Client: The target is a TIR domain-containing protein from Arabidopsis thaliana: MNSSPKMKHDVFISFRSKDTRDNFVSHLCGCLRRKRIKTFLYDELPADERYEESLKAIEVSKISVIVFSENFGDSRWCLDEVVAILKCKEKFGQIVIPVLYHVDPLDIENQTGSFGDAFAKRRDKAEQLQEWKDSFTEAINLPGWSTAYLSDEEMLVNGIAREIENKLLRASRTKISYTKAELTELCGSGLGPFLGFTIKLKDQTDLVVFQRC

The starting nanobody is: QVQLQESGGGLVQAGGSLKLSCTASGLDFFDYAMGWFRQIARKKREFVASIIWSDGSTNYLDSVKGRFIISRDDAKNTLYLQMNSLKPEDTAVYYCAAAQFRGGGSPESAYRYWGQGTQVTVSS

Predicted complex (target, then binder):
Amino acid sequence: MNSSPKMKHDVFISFRSKDTRDNFVSHLCGCLRRKRIKTFLYDELPADERYEESLKAIEVSKISVIVFSENFGDSRWCLDEVVAILKCKEKFGQIVIPVLYHVDPLDIENQTGSFGDAFAKRRDKAEQLQEWKDSFTEAINLPGWSTAYLSDEEMLVNGIAREIENKLLRASRTKISYTKAELTELCGSGLGPFLGFTIKLKDQTDLVVFQRC
Amino acid sequence: QVQLQESGGGLVQAGGSLKLSCTASGLDFFDYAMGWFRQIARKKREFVASIIWSDGSTNYLDSVKGRFIISRDDAKNTLYLQMNSLKPEDTAVYYCAAAQFRGGGSPESAYRYWGQGTQVTVSS
């Protein structure tokens, strides 16, 4: 059975501070925190800790939100964060939610516009540059959110927050369905996978059937 | 591999009704905005309606508001389009589609996955 590291955060947000910190990210983080969702923002740390602690925080977050914005690709930190997030998705099954904040996904996919300009300016080795480009392409191939035709950012923030709440709830119910005691019994009984929160007790009194959220 | 499949098309008299369905394999509608498009012969595909699956918010082409109702059945992972008060100008091939990004709006380019289409013909 796969094991994950102990989670310290519900949500990690990867963003370009100059583009979104004082508007969209502030609103999204506020909305999430009012819902008691533990949200990590790198700029709430002392400046000398930010890069290293952000990369560590990704590995201990249940969900990563990537806010792609006009200047996102100009930041080495943002480039490195996307790579780290997708490694965590592959290794631990981390949930990843891309958000297109006033950017066209075709510019990310084709490396044109501000994203093409950002990559063209880089003087890094070809292998590193390709790793960053591949990670961006992988990220925007996930289902996500876009500002393209939403005139009201409150609707976008609320939609993202609802998705996050739902996915955290589903993960919690799945976790409850695999208590240590019940997993010990399951190893000997051959019970099939649960579609939600199901507790089957071979030597105890209660059978609780959970429905998929 | 993602596959969308429409059904429920056919021939109907003006003023009549039809209900279209769309099912999928390889795609959980929960993560997507789902939409209906139509293509009238020799014209571009036209947005008809969409729904963000997770919160149920909808959007409609102005000319179909009040006549068409997009809806979902989460248990069956099935999208519907109830078309009422049909007019001959509603005659088209209707397509089910899924948008990669919710909030991407009505343009055809915002939708990544497409069904094969189902013909709706409204006679006068």

Where do they meet?

Consultant: The site centers on the target's Leu142 to Ser146 loop, with Tyr149, Leu100 and Pro105 nearby and a helical stretch from Arg162 to Arg170. The binder's CDR3 lies along the loop, while CDR1 and CDR2 reach both loop and helix. Numbering is sequential along each chain, not an antibody scheme. Every structure and outcome here is computed rather than measured.

Client: What about serine in place of the binder's Gly103, in CDR3? The glycine makes a backbone hydrogen bond with target Tyr149.

Consultant: The replacement is predicted to be neutral, so the starting design remains the incumbent, our best so far. Serine loses that bond but touches target Ser146, perhaps an even trade.

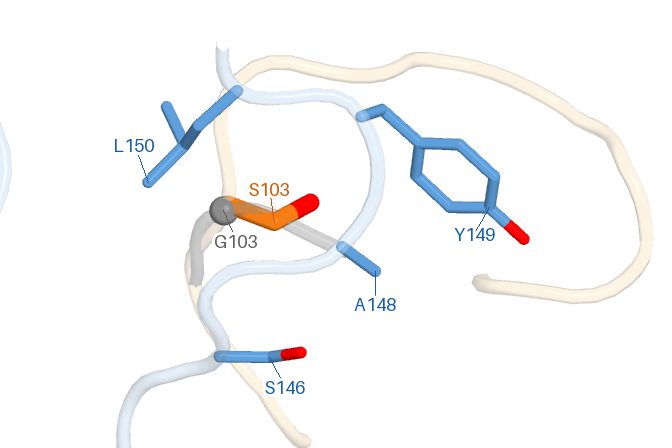
Serine in place of Gly103 near target Ser146 and Tyr149, with the old side chain gray, the new orange and target residues blue. Dashes in these pictures mark polar contacts in a single prediction; the text counts only contacts that most of the models share.

Client: And lysine in place of Arg102, also in CDR3? The arginine bonds to the backbone of target Gly144 and Ser146, rests against Trp145 and forms a salt bridge with Glu163.

Consultant: Predicted affinity rises, and this mutant becomes the incumbent. Lysine keeps the Gly144 backbone pairing, the Trp145 contact and the salt bridge, but loses the Ser146 bond. Elsewhere, binder Phe30 reaches target Arg170, and binder Asp31 no longer sits near the like-charged Glu163. The slimmer cation may let its neighbors settle more comfortably.

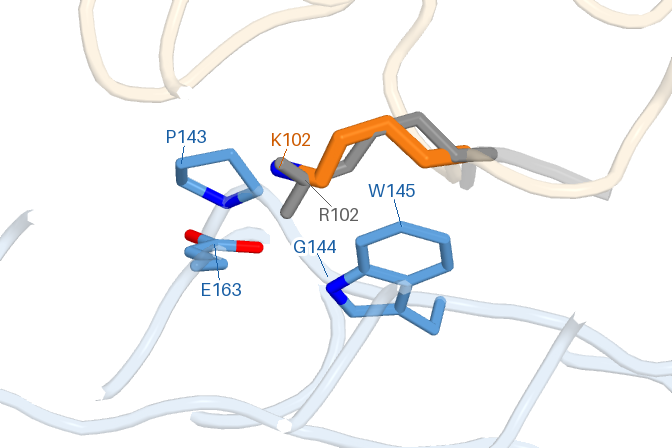
Lysine in place of Arg102, with target Gly144, Trp145 and Glu163.

Client: Suppose we put aspartate in place of that Lys102, with its contacts to target Gly144, Trp145 and Glu163?

Consultant: Predicted affinity falls sharply, and no reliable binding arrangement emerges. Aspartate would probably face Glu163 with a repelling charge, and it lacks the long carbon chain to lie along Trp145.

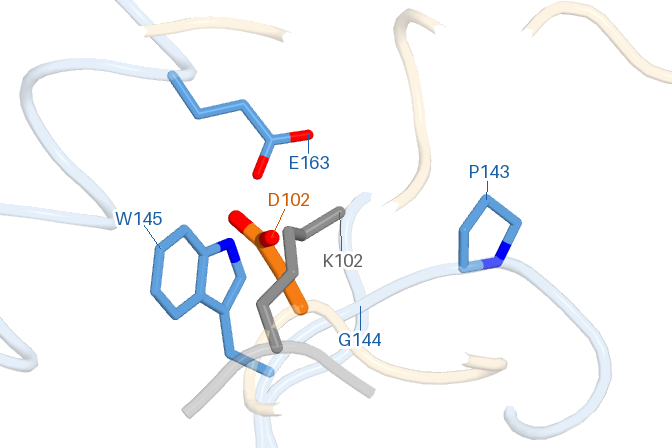
Aspartate in place of Lys102, overlaid on the incumbent's pose beside target Trp145 and Glu163.

Client: In CDR1, Tyr32 leans against target Pro143. What does phenylalanine in place of Tyr32 do?

Consultant: It is predicted to be deleterious. The ring still meets Pro143, but binder Gln100 loses its bond to the backbone of target Asn141, despite new contacts elsewhere in CDR3. Only a hydroxyl has been removed, so that polar group may help organize the surroundings.

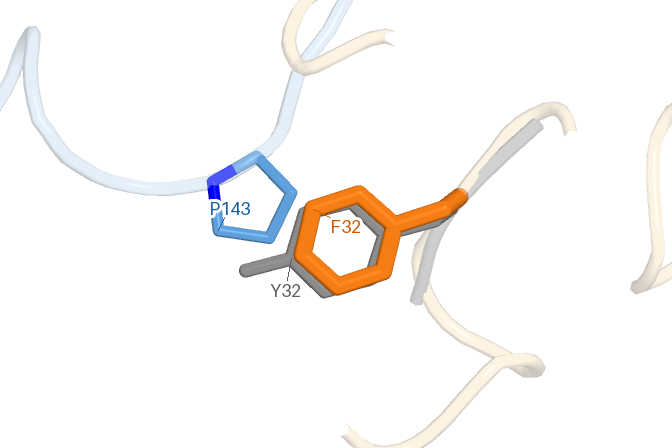
Phenylalanine in place of Tyr32, with target Pro143.

Client: How about glutamine in place of Phe30, the CDR1 ring lying across target Asn166, Lys167 and Arg170?

Consultant: Here predicted affinity falls. Glutamine hydrogen-bonds to Arg170 but gives up the broader packing, and binder Asp28 loses its salt bridge to that arginine. These polar helix residues apparently offer a surface, partly their carbon stems, that suits a flat ring.

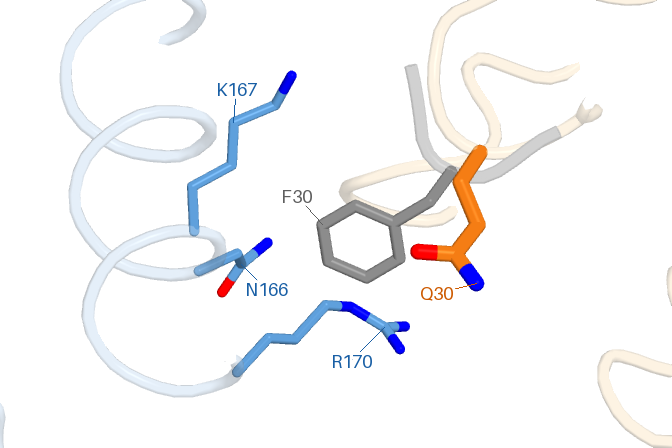
Glutamine in place of Phe30, with target Asn166, Lys167 and Arg170.

Client: Asp28, in CDR1, pairs with target Arg170 in the incumbent. What happens with proline in place of Asp28?

Consultant: The mutant is predicted to bind more weakly. Proline makes no lasting contact with the target. The missing salt bridge is the simplest explanation, though a stiffer loop could contribute.

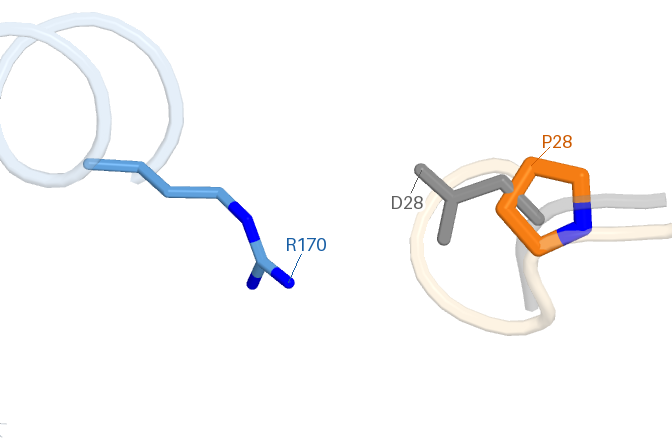
Proline in place of Asp28, with target Arg170.

Client: And proline in place of Lys102, which pairs with the target's Gly144 backbone, touches Trp145 and bridges to Glu163?

Consultant: That is predicted to be strongly deleterious. Of those contacts only Trp145 survives, and binder Ile52 and Phe101 lose touch with target Trp145 and Pro105, respectively. Proline has neither a charge nor a backbone NH to donate, which likely explains the damage.

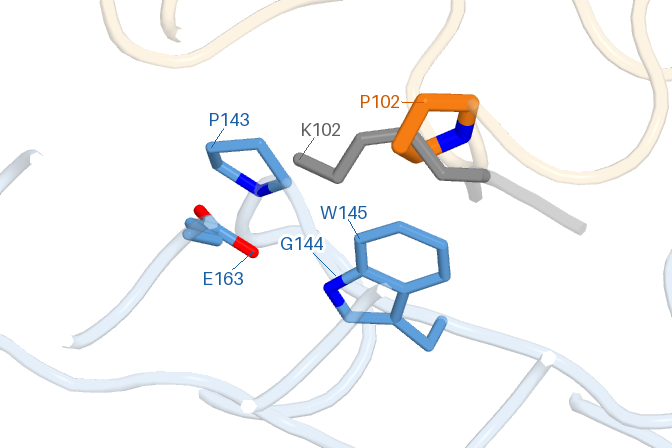
Proline in place of Lys102, with target Gly144, Trp145 and Glu163.

Client: Next door in CDR3, Phe101 sits among target Leu100, Pro105, Gly144, Trp145 and Ser146. What about tryptophan in place of Phe101?

Consultant: Predicted affinity rises, giving a new incumbent with Trp101 and Lys102. Tryptophan keeps those contacts and extends to Pro98, Ile140 and Tyr149, while binder Gly104 and Ser109 gain hydrogen bonds to Tyr149. The larger ring probably fills this mostly nonpolar pocket more completely.

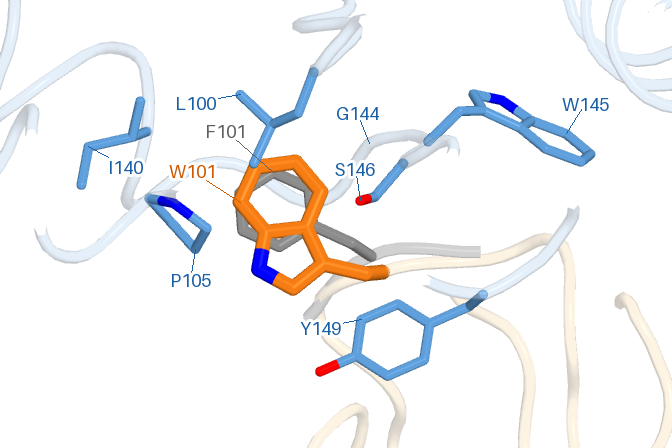
Tryptophan in place of Phe101, among target Leu100, Pro105, Ile140, Trp145 and Tyr149.

Client: What about leucine in place of Tyr32, the ring against target Pro143?

Consultant: Predicted affinity falls a long way. Leucine still touches Pro143, but binder Ser54, Asp55 and Arg112 lose contacts with target Asn166, Arg162 and Asn141, respectively. With phenylalanine also unfavorable, I infer that greasy contact alone is insufficient, and that both flatness and polarity matter.

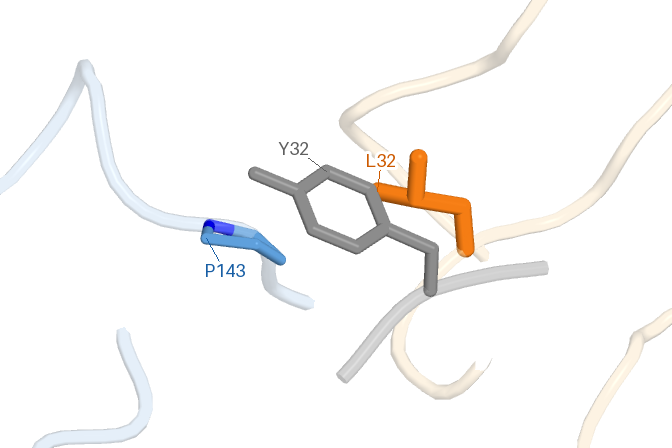
Leucine in place of Tyr32, with target Pro143.

Client: Farther along CDR3, Pro107 rests on target Tyr149. How does serine in place of Pro107 fare?

Consultant: It is predicted to be beneficial, so Ser107 joins the incumbent. Serine still touches Tyr149, while hydrogen bonds from binder Gly104 to Tyr149 and from binder Arg112 to target Asn141 disappear. The contacts don't explain the gain; release from proline's backbone constraint is one possibility.

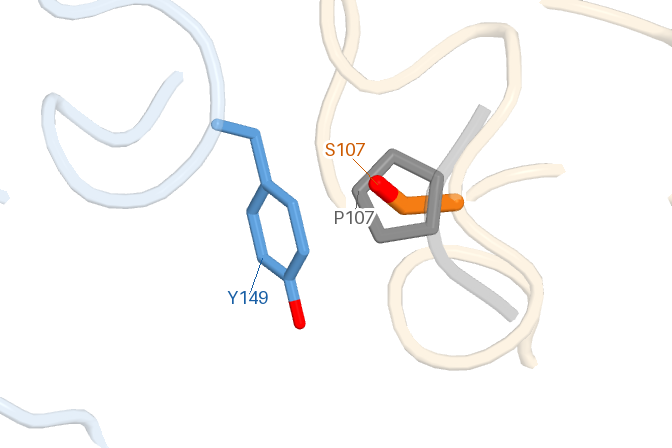
Serine in place of Pro107, with target Tyr149.

Client: Then glutamate in place of that Ser107, against the same tyrosine?

Consultant: Predicted affinity holds about level, and serine stays. Glutamate also touches Tyr149, and binder Arg112 regains its bond to target Asn141. Such different side chains faring alike suggests that shedding proline matters more than what replaces it.

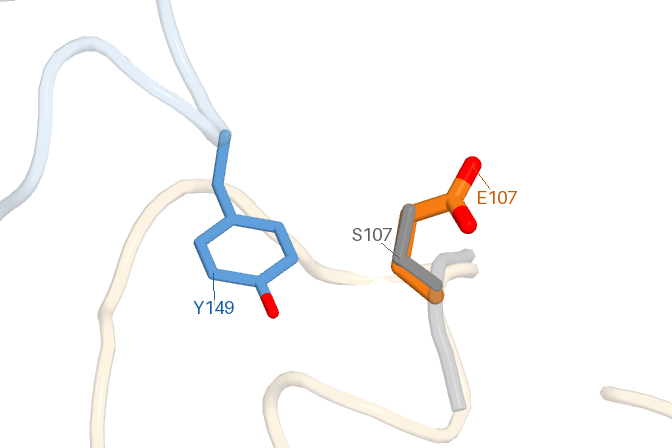
Glutamate in place of Ser107, with target Tyr149.

Client: With Trp101 and Ser107 present, what about proline in place of Lys102? The lysine still engages target Gly144, Trp145 and Glu163, and lies near the like-charged Lys167.

Consultant: Predicted affinity falls steeply again, this time with no dependable model of the complex. The other replacements apparently cannot make up for losing the backbone bond and salt bridge.

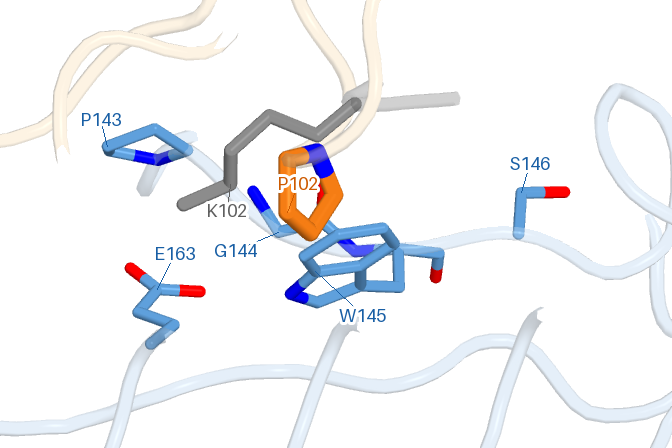
Proline in place of Lys102, overlaid on the incumbent's pose beside target Gly144, Trp145 and Glu163.

Client: In CDR2, Asp55 touches target Arg162 and forms a salt bridge with it. What about tryptophan in place of Asp55?

Consultant: The replacement is predicted to be deleterious. Tryptophan spreads over Trp145, Gly159, Arg162 and Glu163, but the salt bridge goes. Binder Ile52 also loses target Trp145, and binder Ser54 its bond to target Asn166. The bulk seems to displace useful neighbors.

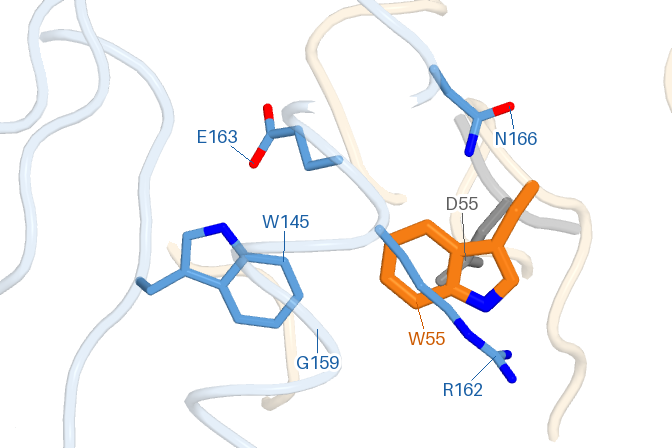
Tryptophan in place of Asp55, with target Trp145, Gly159, Arg162 and Glu163.

Client: And histidine in place of Tyr32, against target Pro143?

Consultant: That is predicted to be neutral, and the incumbent keeps tyrosine. Histidine preserves the Pro143 contact with no changes elsewhere. Like tyrosine, it is a flat ring with a polar group, a combination that phenylalanine and leucine lack.

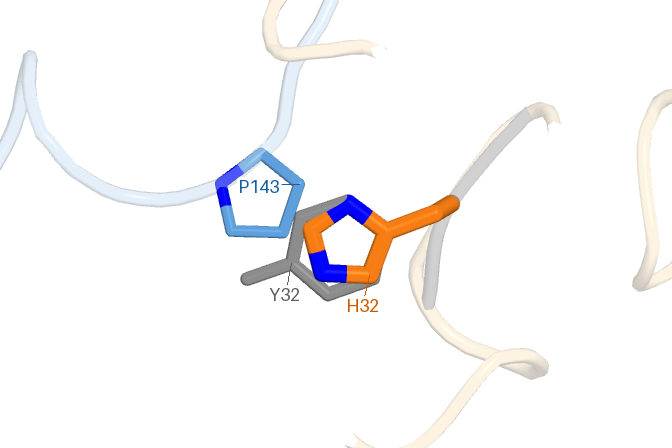
Histidine in place of Tyr32, with target Pro143.

Client: What about leucine in place of Phe30, which covers target Asn166, Lys167 and Arg170?

Consultant: Predicted affinity falls. Leucine retains Lys167 and Arg170 but misses Asn166. Together with the glutamine mutant, this suggests the helix prefers a broad aromatic face to a smaller side chain, polar or not.

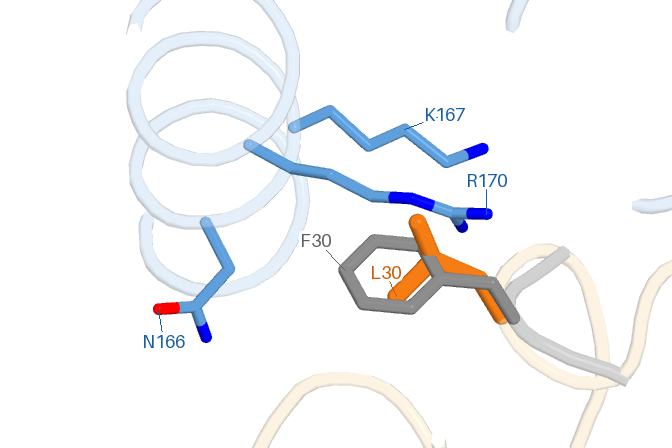
Leucine in place of Phe30, with target Asn166, Lys167 and Arg170.

Client: Which design comes out best overall?

Consultant: The one with tryptophan in place of Phe101, lysine in place of Arg102 and serine in place of Pro107. Its predicted affinity is far above the starting design's, and its interface is modelled with confidence.

Its sequence is: QVQLQESGGGLVQAGGSLKLSCTASGLDFFDYAMGWFRQIARKKREFVASIIWSDGSTNYLDSVKGRFIISRDDAKNTLYLQMNSLKPEDTAVYYCAAAQWKGGGSSESAYRYWGQGTQVTVSS

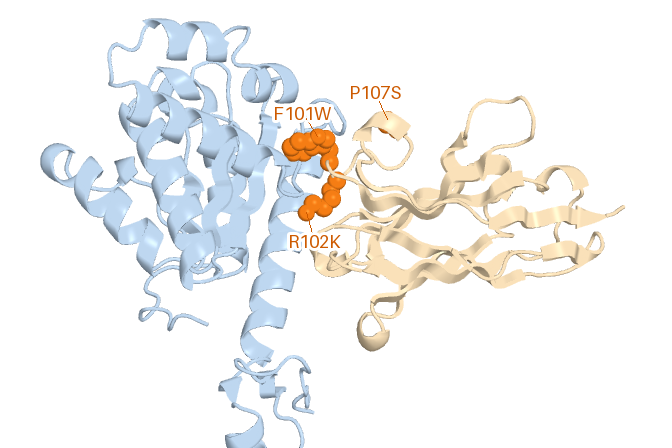
The whole final complex, target pale blue and binder pale orange, with side chains that differ from the start as orange spheres.

Client: So what does this target want from a binder?

Consultant: The predictions favor a CDR3 that hydrogen-bonds to the backbone of the target's central loop through binder Gln100 and Lys102. Position 101 does best with a large aromatic, tryptophan, in the pocket by target Leu100, Pro105 and Trp145. Position 102 needs a long positive side chain facing target Glu163, preferably lysine. At 107, beside target Tyr149, serine or glutamate is preferred to proline.

In CDR1 and CDR2, they favor phenylalanine at 30 across the helix, a polar aromatic at 32 against target Pro143, and aspartates at 28 and 55 opposite target Arg170 and Arg162. They argue against aspartate or proline at 102, proline at 28, smaller nonaromatic residues at 30, purely nonpolar ones at 32, and tryptophan's bulk at 55.